Redesigning a minibinder for an MBL fold metallo-hydrolase

The surface this binder covers is a patch of loops and short helix, where a tryptophan and an aspartate lie among several positively charged side chains. It belongs to an MBL fold metallo-hydrolase from Eubacteriales, possibly one domain of the full protein. Every structure and outcome here is computational: a model's assessment of the predicted interface decides each comparison, with no assay behind it.

The target sequence: MNGRIKVHYLYHSGYAVQLDDRLLVFDYYLDKPEGEVRSLDTGVIEPEEIKDFDTLVFSSHRHQDHFNPVILSWRENLPRIKYILSWDIPRRYHTGNTVMKPGMRAFPDEGVNVFALKSTDEGVAFLVEVNGVVIYHAGDLNWWHWDEEPKSWNNDMAARFKREMEQLKGVKIDIAFLTTDPRQESNALLGAEYFVEHVGAKIIFPMHFWDDYSIMRTIEEKKATHPGFGAFQPVIRRGACFEF

The starting binder, 65 residues long: MREEVYEKLRNVKDEDEAEEVMDDYQEEVLEWIEDNMPDEEADEVFLNGYSEEFVEEFLEEVKKR

The predicted pose of the binder on its target:
Amino acid sequence: MNGRIKVHYLYHSGYAVQLDDRLLVFDYYLDKPEGEVRSLDTGVIEPEEIKDFDTLVFSSHRHQDHFNPVILSWRENLPRIKYILSWDIPRRYHTGNTVMKPGMRAFPDEGVNVFALKSTDEGVAFLVEVNGVVIYHAGDLNWWHWDEEPKSWNNDMAARFKREMEQLKGVKIDIAFLTTDPRQESNALLGAEYFVEHVGAKIIFPMHFWDDYSIMRTIEEKKATHPGFGAFQPVIRRGACFEF
Amino acid sequence: MREEVYEKLRNVKDEDEAEEVMDDYQEEVLEWIEDNMPDEEADEVFLNGYSEEFVEEFLEEVKKR
Repeated sequence: MNGRIKVHYLYHSGYAVQLDDRLLVFDYYLDKPEGEVRSLDTGVIEPEEIKDFDTLVFSSHRHQDHFNPVILSWRENLPRIKYILSWDIPRRYHTGNTVMKPGMRAFPDEGVNVFALKSTDEGVAFLVEVNGVVIYHAGDLNWWHWDEEPKSWNNDMAARFKREMEQLKGVKIDIAFLTTDPRQESNALLGAEYFVEHVGAKIIFPMHFWDDYSIMRTIEEKKATHPGFGAFQPVIRRGACFEF
Repeated sequence: MREEVYEKLRNVKDEDEAEEVMDDYQEEVLEWIEDNMPDEEADEVFLNGYSEEFVEEFLEEVKKR
């Protein structure tokens, strides 16, 4: 797939994936660009810039850092834009859109196959196939270990996360967006470690780290003991573009 | 909500157990909230998690069924 795929980091869990004449936007949150110009290269969606794409917009759950309602206004300039929304997003936004519950498969557009997994937090994770390219966006489906929680809570979290990962075993994932939250401190990469060992993907992007880019150093350090971490891309600014 | 969920909620011993059942059946609870509350109130229920006041009111409505 040389030079046929572009990935832009937008912010937090927000990414845009270009596949030929199609654009997939995930978990759009921050609608303010780096600097003055609105562009993919400054970390935001500007409808005029993307008007020639067949655009699909995914929101994994209702939380503000994954769902900005501004995405629905893009339809004013992009009449063929399509929205794929988790079930937990307020029902007033569901009309005319694809709404997904865990375990559902949908075909929101020609050549697009979407499967929803159950999140360990809220909503869903997305497994998307577009013309033979398989993309996984975890949303908040992560191994949320918190040292402050009781052991029984953390054991249940681990069990639920591992159960969902069973559904991904054997899937040949090309691009994965994985939750790597520095607030978990020493546990920030537990989910990613499990994913790399039991599922795998050709290309991996970290997400859910706000302005804390130090997570990239933590990931780099893990490569010494986790060779599968070589698939991680170094995301160092909003609007960073990766070509494959 | 399915009758099974109503039955579980009727039999909770305290608020902690109620919240556990509500978490286990999130989709059905959300559907109930959106069916029974204005948009602004529904959004506030989820803003900081379930308030003690909301859980009490919710359980009162469940018991009426």

Initially, the binder's third helix lays E27 against target W87 and K101, and L30 against W87 and D88, while E34 and D35 meet target R91. On its fourth helix, D43 pairs with target R92 and F46 rests on R62. Each candidate is made from, and compared with, the best design so far, called the baseline. All replacements are in the binder.

What does E27W do in the third helix? It ranks worse. The glutamate lies against target W87 and forms a salt bridge, a pairing of opposite charges, with K101. Tryptophan is bulkier and neutral, so it cannot keep that bridge. The model finds no reliable placement for this candidate, which leaves the explanation an inference.

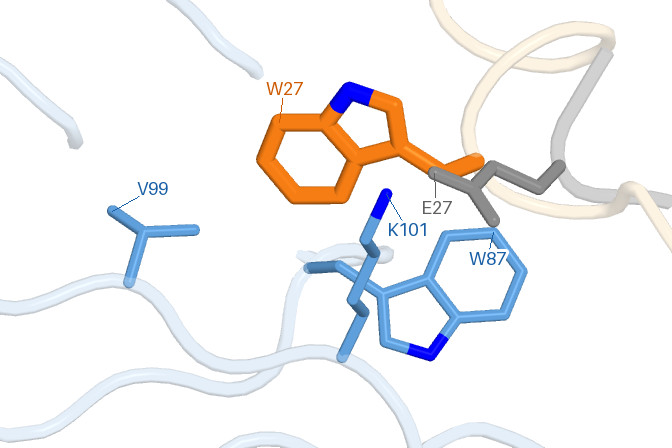
E27W beside target W87, V99 and K101, with the old side chain in gray, the new one in orange and target residues in blue. These views use one predicted model apiece and draw its polar contacts as dashes; only those that persist from model to model count as bonds in the text.

How does L30P/F46H fare? The pair is predicted to bind worse. Proline tends to disrupt a helix, here where leucine covers target W87 and D88, and histidine offers R62 a smaller, more polar ring than phenylalanine does. The pose is uncertain, and either replacement could be responsible.

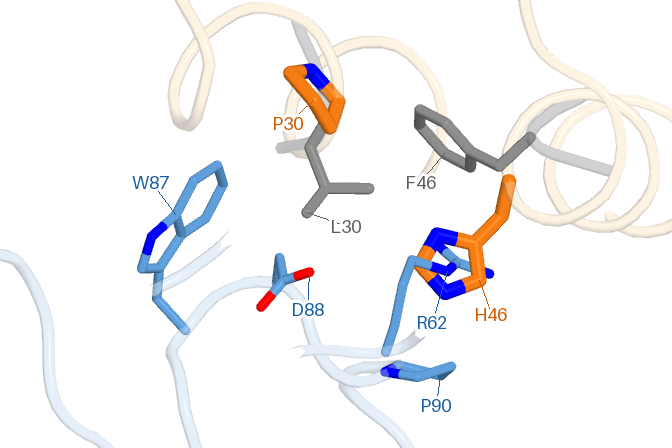
L30P/F46H laid onto the baseline pose, with target R62, W87, D88 and P90.

What about D39N, in the fourth helix? The ranking is essentially unchanged, and the baseline stays. The aspartate only grazes target R92, so removing its charge may cost little, although the asparagine version cannot be placed with confidence.

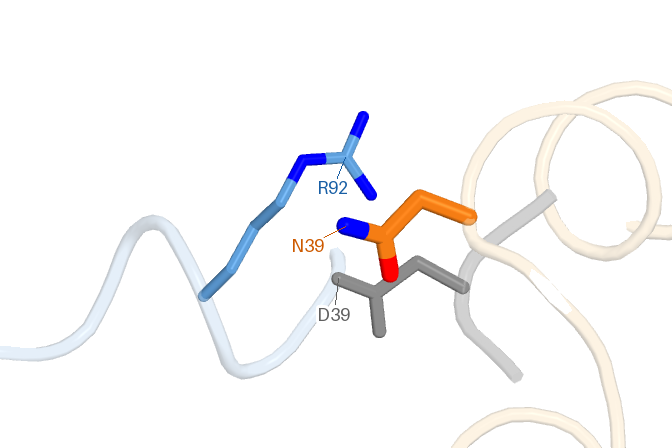
D39N near target R92.

And if that replacement comes as part of E27S/D39N/D43L? This candidate underperforms in silico and has no dependable pose. Serine and leucine remove the charges that pair with target K101 and R92. Since D39N alone makes little difference, suspicion falls on those two replacements.

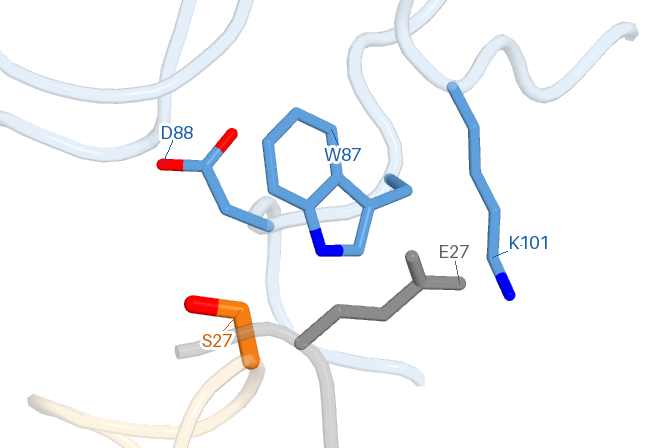
E27S with target W87, D88 and K101.

Where does E34K/D43E land? It is inferior by the score. Binder E34 lies along target R91 and hydrogen bonds with it, so lysine would bring positive charge to an already positive spot. D43E keeps the charge facing R92 but lengthens the side chain. Neither effect is isolated, and the binder's placement is unresolved.

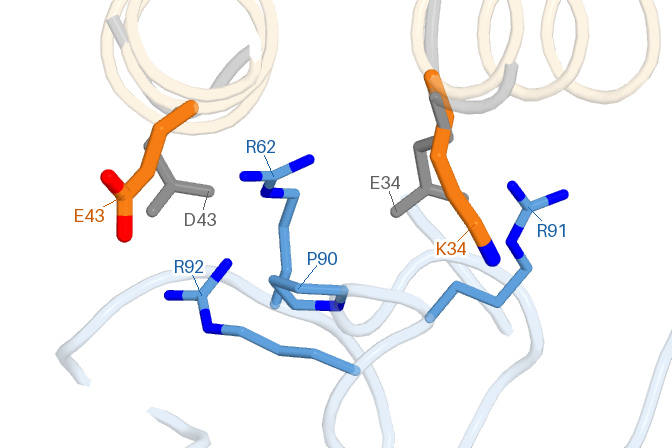
E34K/D43E laid onto the baseline pose, near target P90, R91 and R92.

What happens with L47F, in the fourth helix? Predicted affinity is far higher, and this becomes the baseline. Leucine has no consistent contact with the target, whereas phenylalanine nestles against F67, P69 and P90, and its backbone hydrogen bonds to the backbone of Q64. Aromatic rings stack well against both phenylalanine and proline, so the new ring probably anchors the helix on this nonpolar patch. Binder E34 also shifts, gaining contact with target P90 and losing the hydrogen bond from its own backbone to R91.

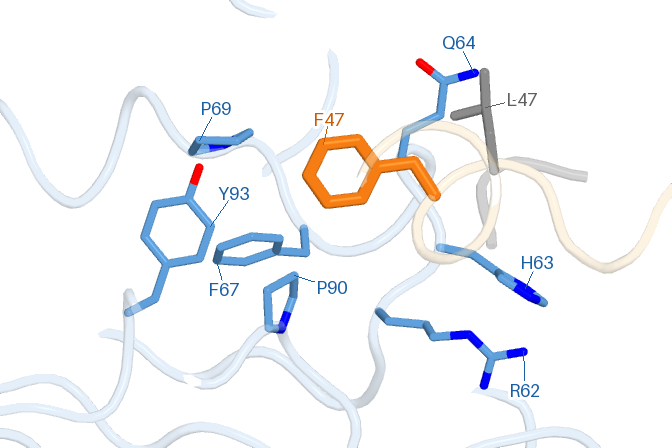
L47F, with the old binder laid onto the new pose, among target Q64, F67, P69 and P90.

How does L30Y/D43K compare? It ranks far worse. In the baseline, L30 fits against target R62, W87 and D88, where tyrosine may be too large. Lysine at 43 would turn the attraction to R92 into repulsion. Both explanations are plausible, but there is no trustworthy structure to check them against.

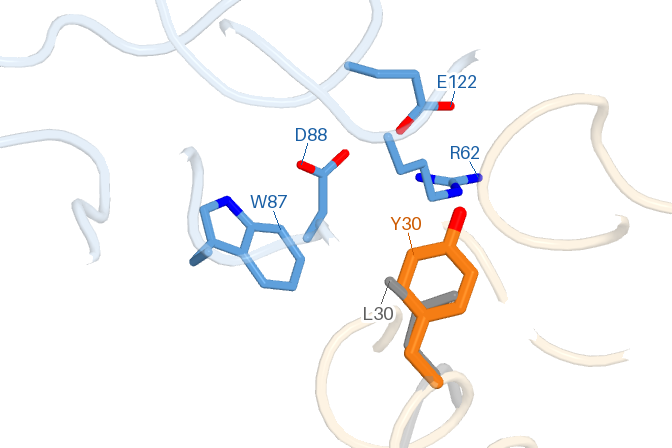
L30Y laid onto the baseline pose, with target R62, W87, D88 and E122.

What comes of E34Q/F47Y? Binding is predicted to be weaker. Glutamine still touches target R91 and hydrogen bonds to its backbone, but loses the salt bridge that E34 makes there, along with the P90 contact. Tyrosine sits against Q64 and F67, without the backbone hydrogen bond or the contacts with P69 and P90. Its hydroxyl may suit the nonpolar patch poorly, though the lost charge could matter as much.

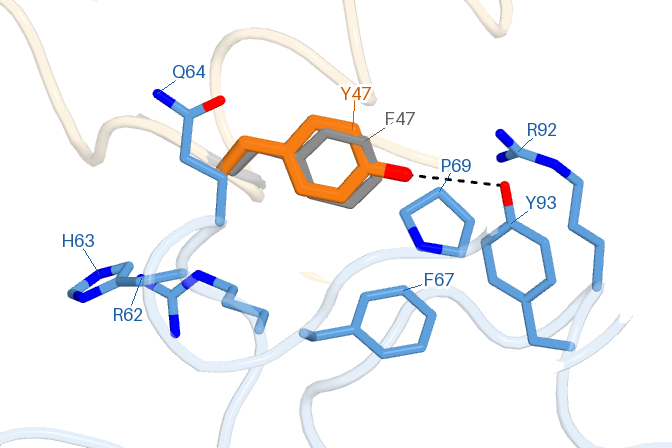
F47Y with target Q64, F67, P69 and Y93.

What is the effect of E27S/F46Y? The candidate is far inferior by the score, and its pose is unreliable. Serine gives up the charge and reach that E27 uses at target K101 and W87. Binder F46 now sits against target R62, D88 and P90, with a backbone hydrogen bond to R62, and an added hydroxyl might crowd that space.

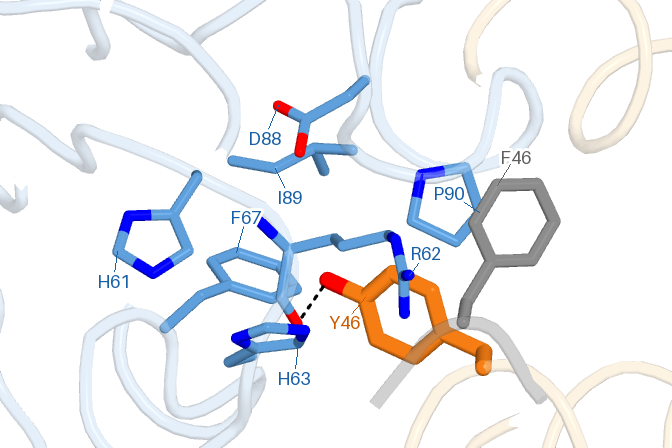
F46Y among target R62, D88, I89 and P90.

How does the model treat Q26E/D39E, one replacement each in the third and fourth helices? It outperforms the baseline in silico and takes its place. E26 keeps the glutamine's contact with target W87 and trades a hydrogen bond to E122 for a salt bridge with R62, at the price of sitting near the negative D88 and E122. E39, one carbon longer than aspartate, now lies along R92 and pairs with its charge. The new bridges probably outweigh the repulsion and binder F47's lost contact with P69, but their shares cannot be separated.

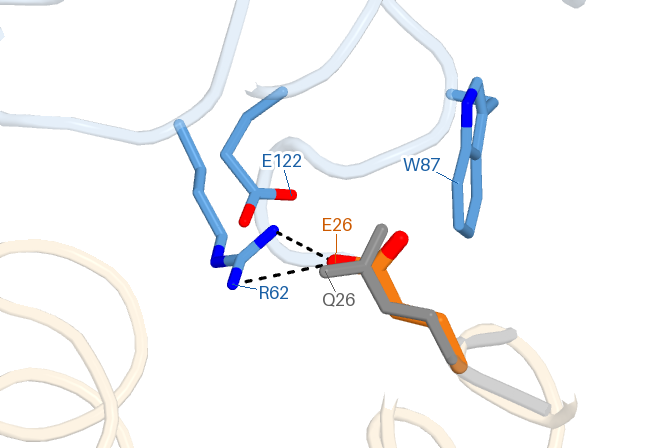
Q26E with target R62, W87 and E122.

What does E34K/E40D/V55I bring? Predicted affinity drops sharply, and no convincing pose emerges. Binder E40 and V55 have no regular contact with the target. That makes E34K the likeliest cause, since it reverses the charge paired with R91, though the other two are not ruled out.

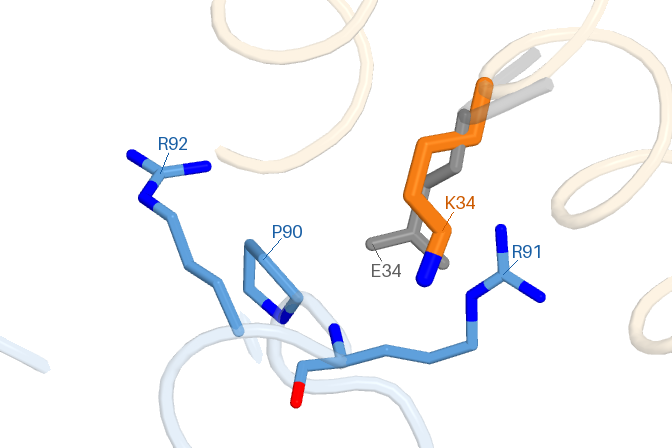
E34K laid onto the baseline pose, with target P90, R91 and R92.

What about E28D, in the third helix? It ranks about level and is not kept. Neither side chain engages the target consistently, so shortening this one changes little.

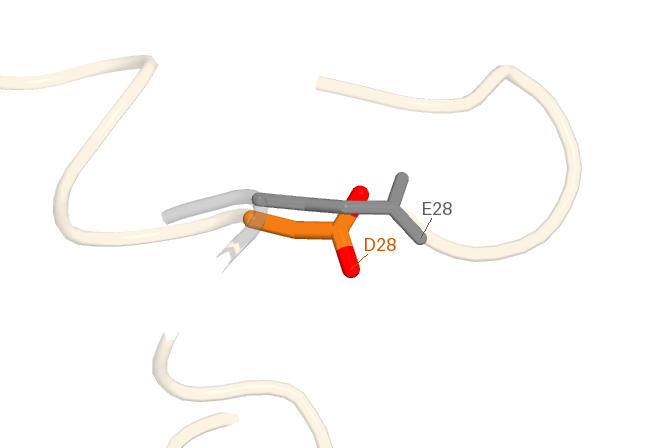
E28D, with no target residue close enough to be drawn.

How does E39D/D43E/F47Y do? It is predicted to bind far worse. Both acids facing target R92 change length, and the ring against F67 and P90 gains a hydroxyl. The charges are preserved, which suggests that fit matters too, but the pose is doubtful and no single replacement can be blamed.

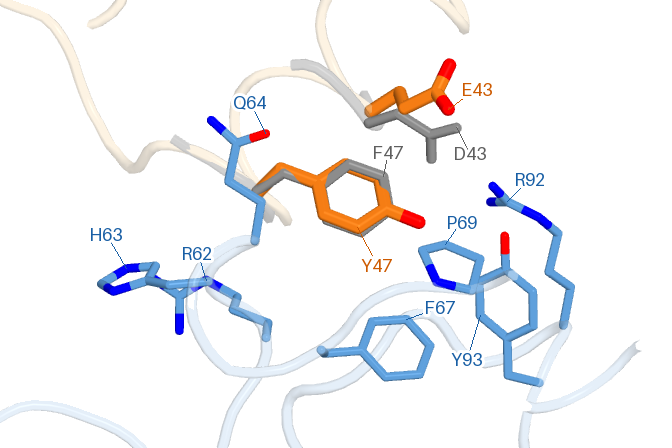
D43E and F47Y laid onto the baseline pose, near target Q64, F67, P69 and R92.

Where does V12T/E20K/D23K stand? It is superior by the score, and all three replacements enter the baseline. Position 12, in a loop, and position 20, in the second helix, have no lasting target contact before or after. D23 has none either, but K23 reaches from that helix to form a salt bridge with target E122 and a hydrogen bond to the backbone of D121. Binder E26 also no longer sits close to target D88. K23 offers the clearest explanation, though the two lysines also make a very acidic binder less negative overall.

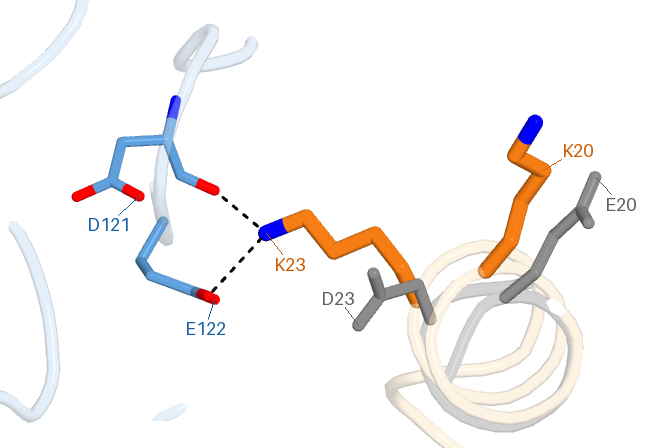
E20K and D23K with target D121 and E122.

What follows from E27N/D35E/E39D? This combination underperforms badly in silico. Asparagine cannot keep the salt bridge to target K101, D35E lengthens a partner of R91, and E39D restores the short side chain that earlier scarcely reached R92. With the placement uncertain, any of these could contribute.

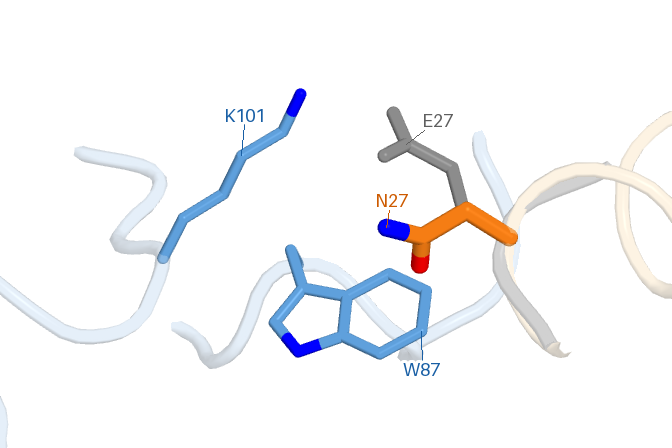
E27N laid onto the baseline pose, with target W87 and K101.

The best design overall carries V12T/E20K/D23K/Q26E/D39E/L47F. It ranks far better than the start, and the model is confident of its interface.

Its sequence: MREEVYEKLRNTKDEDEAEKVMKDYEEEVLEWIEDNMPEEEADEVFFNGYSEEFVEEFLEEVKKR

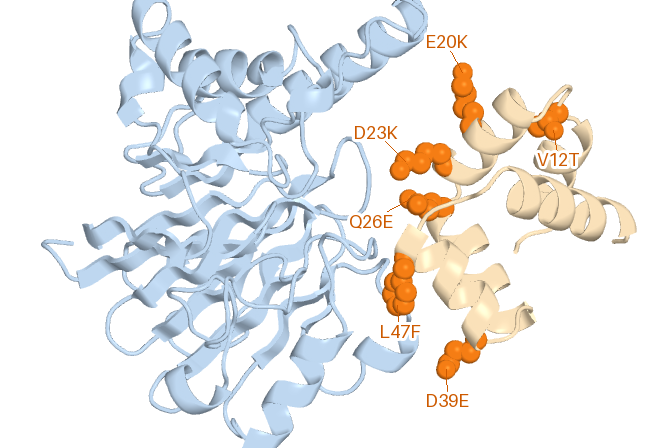
The final complex, with the target in pale blue, the binder in pale orange and side chains that differ from the start as orange spheres.

Against this target, the predictions favor nonpolar packing surrounded by matched charges. The clearest evidence is for phenylalanine at binder position 47, against target F67 and P90. Binder F46 covers target R62 and D88 through P90, L30 covers W87, and N48 adds a hydrogen bond to Q64. Around them, the favored design has acidic side chains facing the target's positive ones: E26 for R62, E27 for K101, E34 and D35 for R91, and E39 and D43 for R92. Near the target's acidic D121 and E122, it has lysine at 23.

The predictions argue against removing the acid at 27, placing lysine at 34 or 43, putting proline or tyrosine at 30, and using more polar rings at 46 or 47. They also give no support to lengthening D35 or D43 or shortening E39. Apart from E27W, these warnings come from combined replacements, so each is tentative on its own.